Q: The target is the enamine deaminase RidA from Pseudomonadota. Its sequence: MTTKTFIQPRGMAEAVGPFSRAVLIGEYLHIAGTTALSHITGDYYERYVPPGIEEQTRLTLDNIKMCVEDAGGTMDDIFKVVIMLKNPEDYRKMNAVRGEYFRNAPPISTCFRAEVMRPDILVEIEAVAWLPNAGKR

The starting design, a 92-residue minibinder: MNLEGLNDRELRVNARTLLYIVLGTVEEGTATEKQALAALKAFRIIRKQVEATSDKEAKATMREIERVGKKNPLFMESVDTGDFSQVGKIVQ

Here is the predicted structure of the unmutated complex.
Amino acid sequence: MTTKTFIQPRGMAEAVGPFSRAVLIGEYLHIAGTTALSHITGDYYERYVPPGIEEQTRLTLDNIKMCVEDAGGTMDDIFKVVIMLKNPEDYRKMNAVRGEYFRNAPPISTCFRAEVMRPDILVEIEAVAWLPNAGKR
Amino acid sequence: MNLEGLNDRELRVNARTLLYIVLGTVEEGTATEKQALAALKAFRIIRKQVEATSDKEAKATMREIERVGKKNPLFMESVDTGDFSQVGKIVQ
């Protein structure tokens, strides 16, 4: 029987809607769409995001990193990302930052243009990690 | 949001988040009064934890936060005293 283990890193704010930050099912950690929204400011529309794509990408990936590390993995365990990018001219700068996080075996990747729920959010990333020893007893 | 008892990786991420809000408050004019107030409160909590850690990256980030904060003496006075009654003047 496969159990669901919900992941809420202590250093991340709780989700502001009816969703979870991440869930571990079997060997796979599914990480919800993640942004640079600040963990230390208030309700969703009050949460600060830095104005630049490089800073937003870095914070977004730091948040994803907290999720995978809280589940006992590392960024190298991420094998798939989906990237929603607001402005196509940001692609090269976003890639430079994500290259810092995915140096070894970079995940498979889909990146497409999308405006997400706040207009000041430049990037949103969802990820899946493979944790081969998770969920086994 | 509970910012106490962070491990080193959580502390590194939250220190970087704090740096960006402090930049938005002091230099860029992109932080609201509510965001600035949250930054003042978080600064005090995160600084104490950074003082207790040996994590090199978190300490470097806190040095940068303090350097930026010192550009607005009222901001740093508010952090140091814990009196946030003047936050509206900081974000003007």

Where does it sit?

A: Its first two helices and nearby loops meet target loops around R10, S38 to T41 and Y48, plus a helical face from E55 to D70. All structures and binding effects here are computed predictions, not laboratory measurements.

Q: Each step is compared with the best design so far, the baseline. What does I21F do? In binder helix 1, I21 rests against target I40 and Y48.

A: It ranks worse. The ring keeps both neighbours and adds target S38, but binder A31 loses target Y48 and binder Q35 loses target T41. Its bulk probably nudges the surfaces apart.

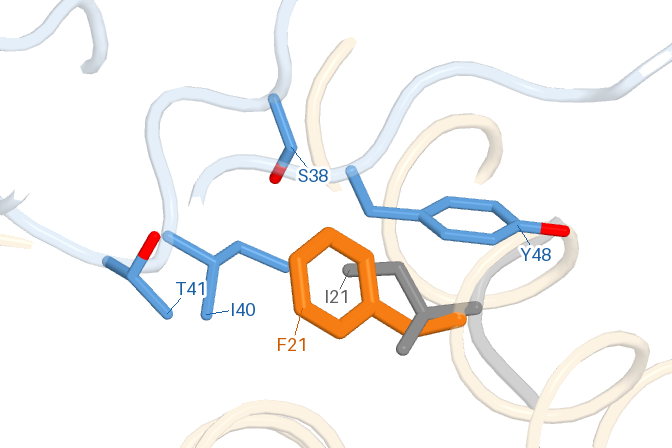
I21F with target S38, I40, T41 and Y48; the old side chain is gray, the new one orange and target residues blue. In every panel, a dashed line is a polar contact in that particular model; some don't hold up in repeat predictions, and the text doesn't count them.

Q: And A60K? Binder A60, in helix 3, has no steady target contact.

A: The ranking is about the same. Lysine finds no partner either, although binder I21 picks up target T41. The position seems too remote to matter much.

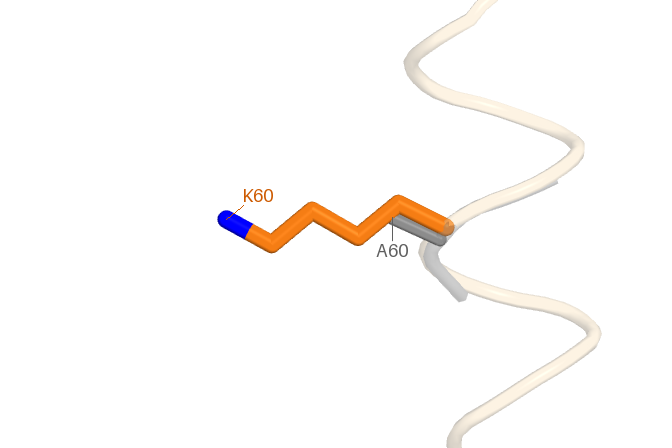
A60K, with no target residue near enough to draw.

Q: In helix 1, R9 forms a salt bridge with target E69 and hydrogen-bonds to its backbone. What about R9H?

A: It ranks about level. Histidine instead bonds to the backbone of target D62 and lies against D62, K65 and M66, so one set of contacts may compensate for the other.

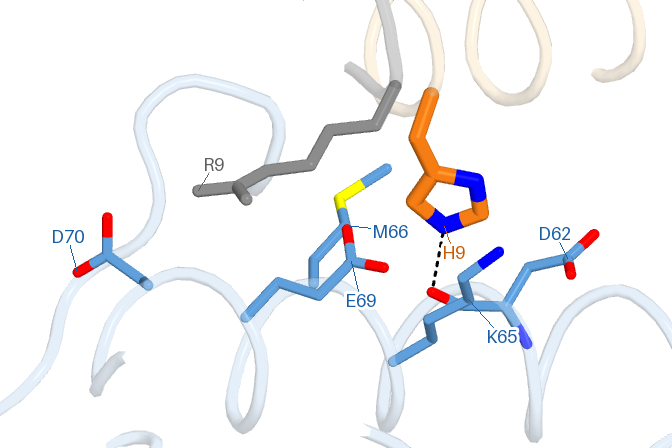
R9H with target D62, K65, M66 and E69.

Q: E4D shortens a binder loop residue that only grazes target R10. Does that register?

A: Hardly; it ranks about the same. Aspartate has no lasting target contact, and there was probably little to lose.

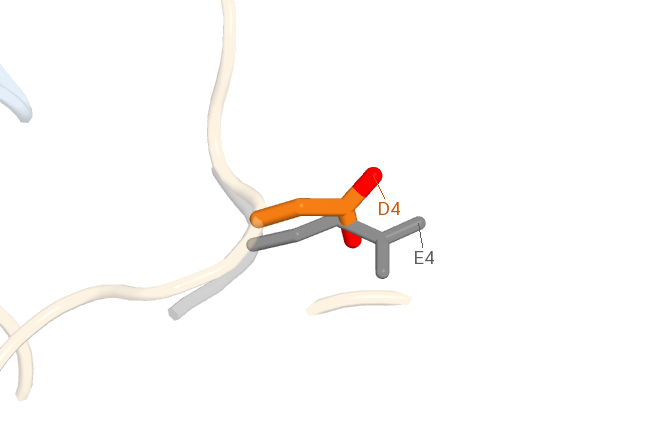
E4D, with no target residue within drawing range.

Q: Its loop neighbour L3 leans on target I40. How does L3P fare?

A: It ranks far worse, and the binder can no longer be placed reliably on the target. Proline might distort the loop as well as remove a hydrophobic contact, but there are no dependable contacts to confirm that.

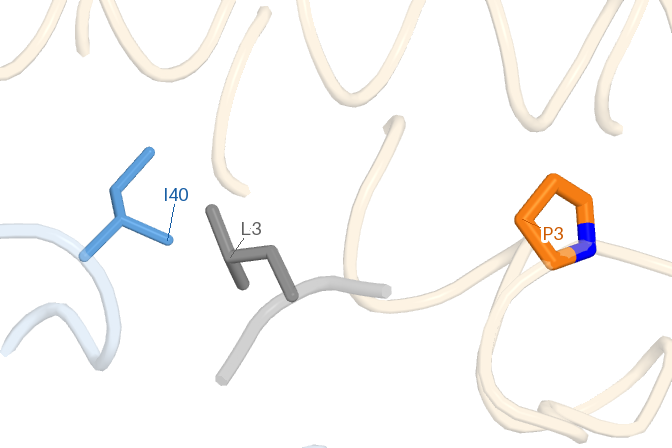
L3P laid onto the earlier design's pose, with target I40.

Q: Back at I21, beside target I40 and Y48, what does I21Y give?

A: A design that ranks worse. Tyrosine hydrogen-bonds to target S38 and the Y48 backbone, yet binder L3 and A31 lose their contacts. As with phenylalanine, the ring seems too large, and new hydrogen bonds do not offset that.

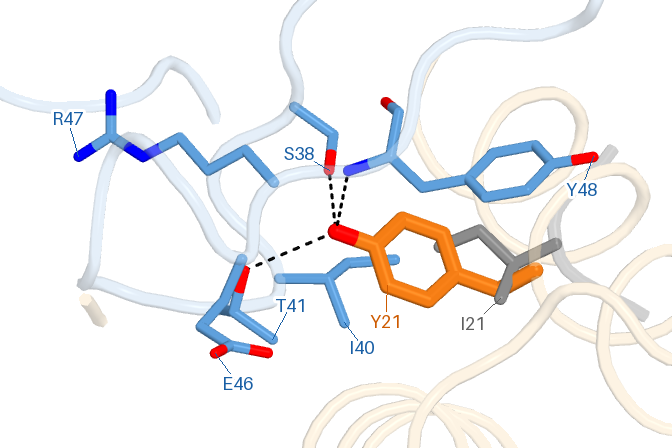
I21Y with target S38, I40, T41 and Y48.

Q: A42, in binder helix 2, also touches target I40. What happens with A42W?

A: This swap ranks worse. Tryptophan still reaches I40, but binder L3 and T17 no longer do, and A31 leaves target Y48. One large side chain apparently crowds out its neighbours.

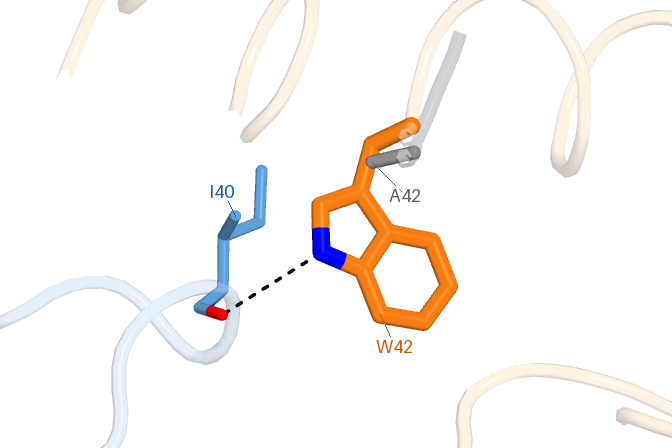
A42W with target I40.

Q: What about E28Q? E28, late in helix 1, just brushes target Y48 and P51.

A: It ranks better and becomes the baseline. Glutamine settles against target P51, and binder T30 now packs against both Y48 and P51. A neutral amide is easier to withdraw from water than a charged carboxylate, which may let this edge close.

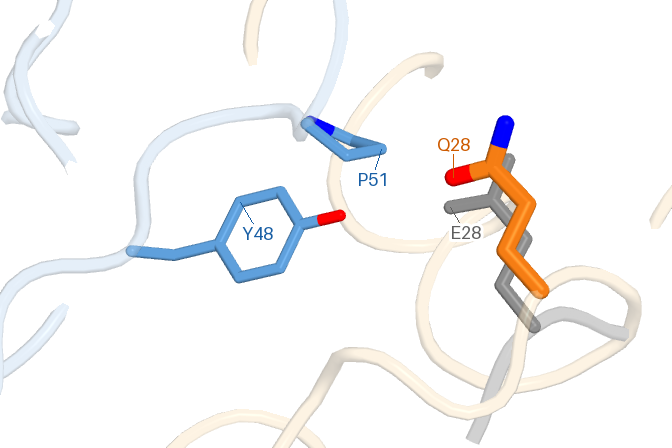
E28Q with target Y48 and P51.

Q: In the middle of helix 1, T17 contacts target S38 and I40. How does T17D compare?

A: It ranks far better, so the baseline is now E28Q+T17D. Aspartate keeps both contacts and adds hydrogen bonds to target S38 and the H39 backbone. Its short side chain likely holds the accepting oxygens at just the distance this loop needs.

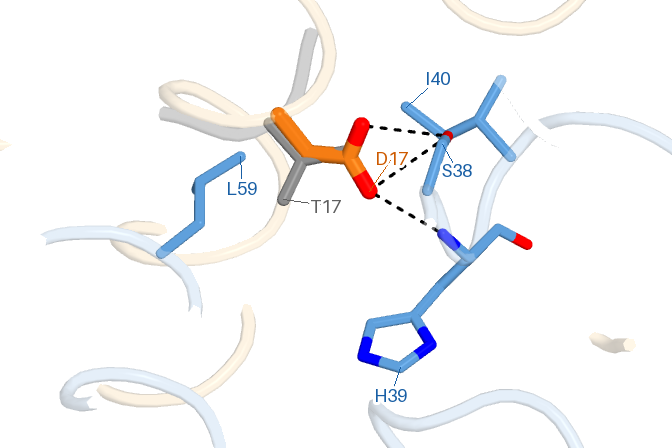
T17D with target S38, H39 and I40.

Q: Next door, R16 forms a salt bridge with target D62 and lies along L59 and the similarly charged R58. What does R16K do?

A: Lysine ranks worse. It keeps the salt bridge and target L59 but loses R58, and binder R9 loses its bridge to target E69. Arginine's broader packing seems to outweigh any repulsion from R58.

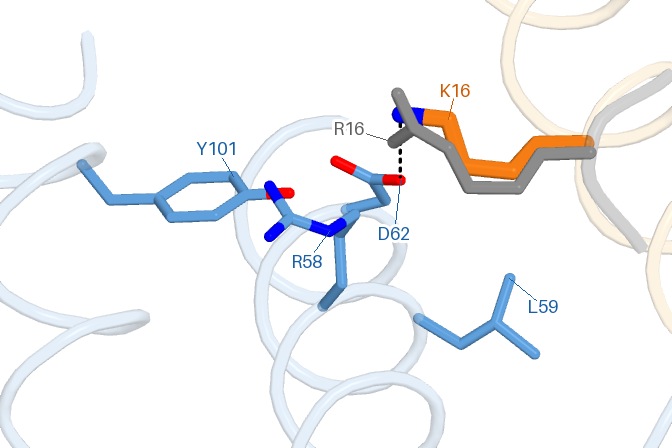
R16K with target R58, L59 and D62.

Q: And R16Y, putting a ring where arginine meets those same target residues?

A: That ranks far worse. Tyrosine only skims target L59, and binder Q28 comes away from target P51. Losing the D62 salt bridge along with most of the packing probably explains the larger drop.

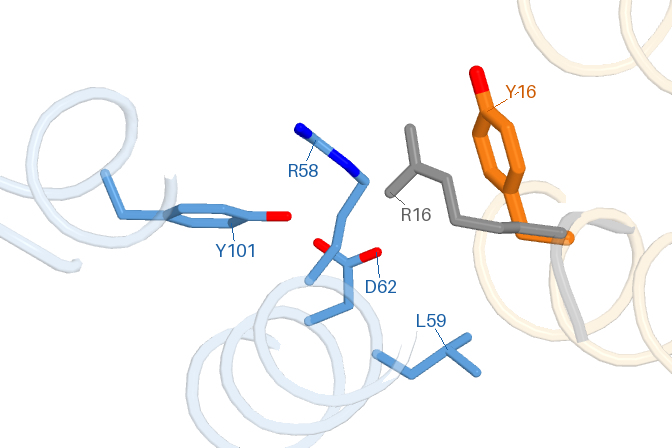
R16Y with target R58, L59 and D62.

Q: R16D reverses the charge next to target R58 and D62. Which way does that go?

A: It too ranks far worse. Aspartate makes no bridge to R58 and sits near the negative D62, likely turning attraction into repulsion. Binder R16 stays.

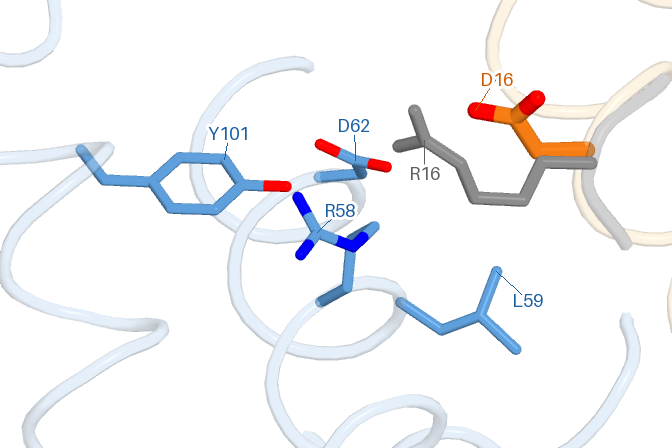
R16D with target R58, L59 and D62.

Q: R9E is another reversal. In this baseline, binder R9 pairs with target E69 and D70. What follows?

A: The ranking barely moves. Glutamate lies near the acidic target D62 and E69 but forms a salt bridge with K65. With both charges within reach, this position seems able to change partners, as it does with histidine.

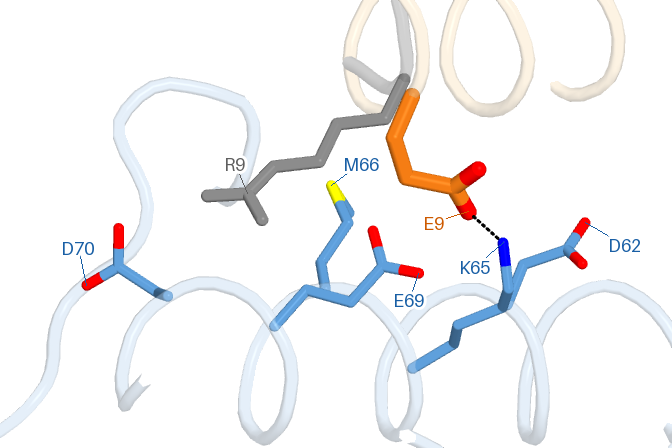
R9E with target D62, K65, E69 and D70.

Q: What of D17Q, given that binder D17 hydrogen-bonds to target S38 and the H39 backbone?

A: This step ranks far worse. Glutamine keeps the backbone bond but loses the bond to S38 and the contact with target I40. A longer, neutral side chain apparently cannot satisfy the same geometry.

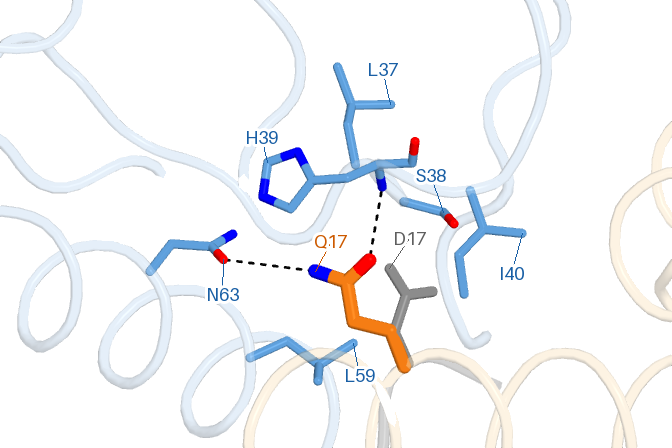
D17Q with target S38, H39 and I40.

Q: L18, also in helix 1, sits against target I40. How does L18F do?

A: It ranks worse. Phenylalanine still touches I40, while binder A38 and A42 lose it. Despite gains at target T41 and E46, this looks like more crowding around I40.

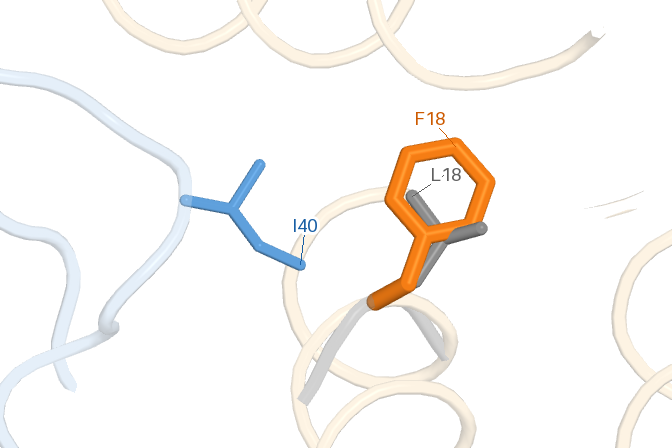
L18F with target I40.

Q: Binder E10, early in helix 1, has a salt bridge to target R10 and touches G11 and M66. And E10I?

A: Isoleucine ranks far worse. It keeps only target G11, and the binder's G5 backbone loses its hydrogen bond to target R10. The glutamate probably helps hold that arginine in place, which a nonpolar side chain would do poorly.

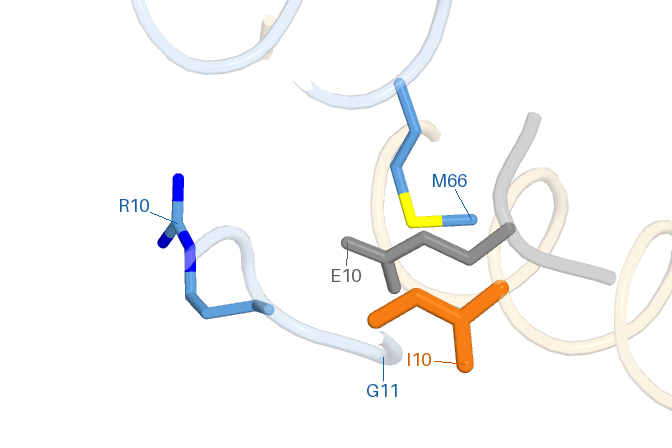
E10I with target R10, G11 and M66.

Q: G24 in helix 1 makes only glancing contact with target Y48. What does G24L bring?

A: The design ranks far worse. Leucine does pack against Y48, but at the helix's other end, binder R9 and E10 lose their bridges to target D70 and R10, respectively. A side chain here may shift the whole helix.

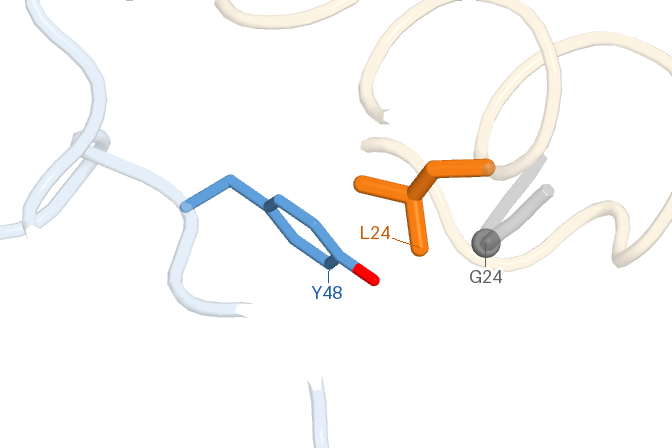
G24L with target Y48.

Q: And D17H, replacing the aspartate that holds target S38, H39 and I40?

A: Histidine ranks worse. It touches target S38 and L59 and hydrogen-bonds to N63, giving up the bonds to the loop. The new bond seems only a partial replacement.

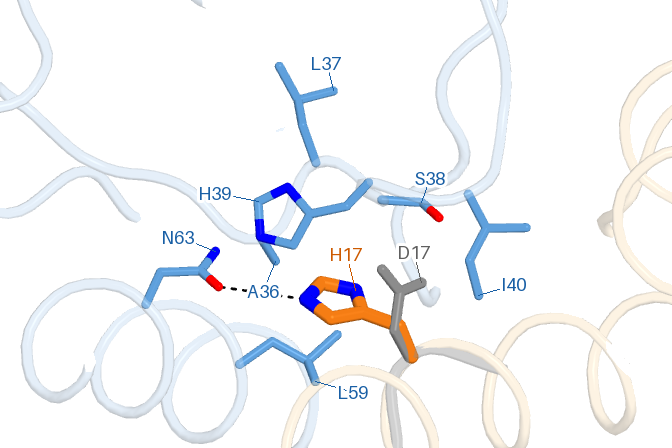
D17H with target S38, H39, L59 and N63.

Q: Which design comes out best overall?

A: T17D+E28Q, which ranks far better than the start and has a confidently predicted interface. Its sequence: MNLEGLNDRELRVNARDLLYIVLGTVEQGTATEKQALAALKAFRIIRKQVEATSDKEAKATMREIERVGKKNPLFMESVDTGDFSQVGKIVQ

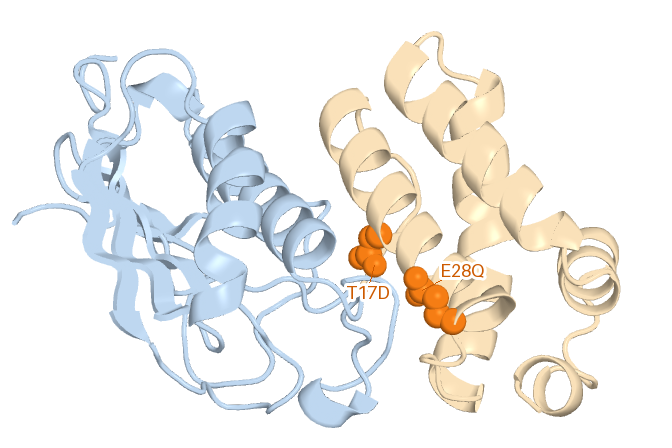
The final complex, with the target pale blue, the binder pale orange and the T17D+E28Q side chains as orange spheres.

Q: So what does this target want from a binder?

A: The predictions favor well-placed polar groups along binder helix 1: aspartate at 17 for target S38 and the H39 backbone, arginine at 16 for target D62 and L59, and glutamate at 10 for target R10. At binder position 28, they prefer neutral glutamine to glutamate beside target P51.

Around target I40 and Y48, they favor keeping the binder's L3, L18, I21, G24 and A42, all aliphatic or tiny. They disfavor aromatic rings at 18, 21 and 42, leucine at 24 and proline at 3. Binder positions 4, 9 and 60 tolerate the swaps tried. A swap is best judged across the whole interface, since a larger side chain can gain contacts while its neighbours lose theirs.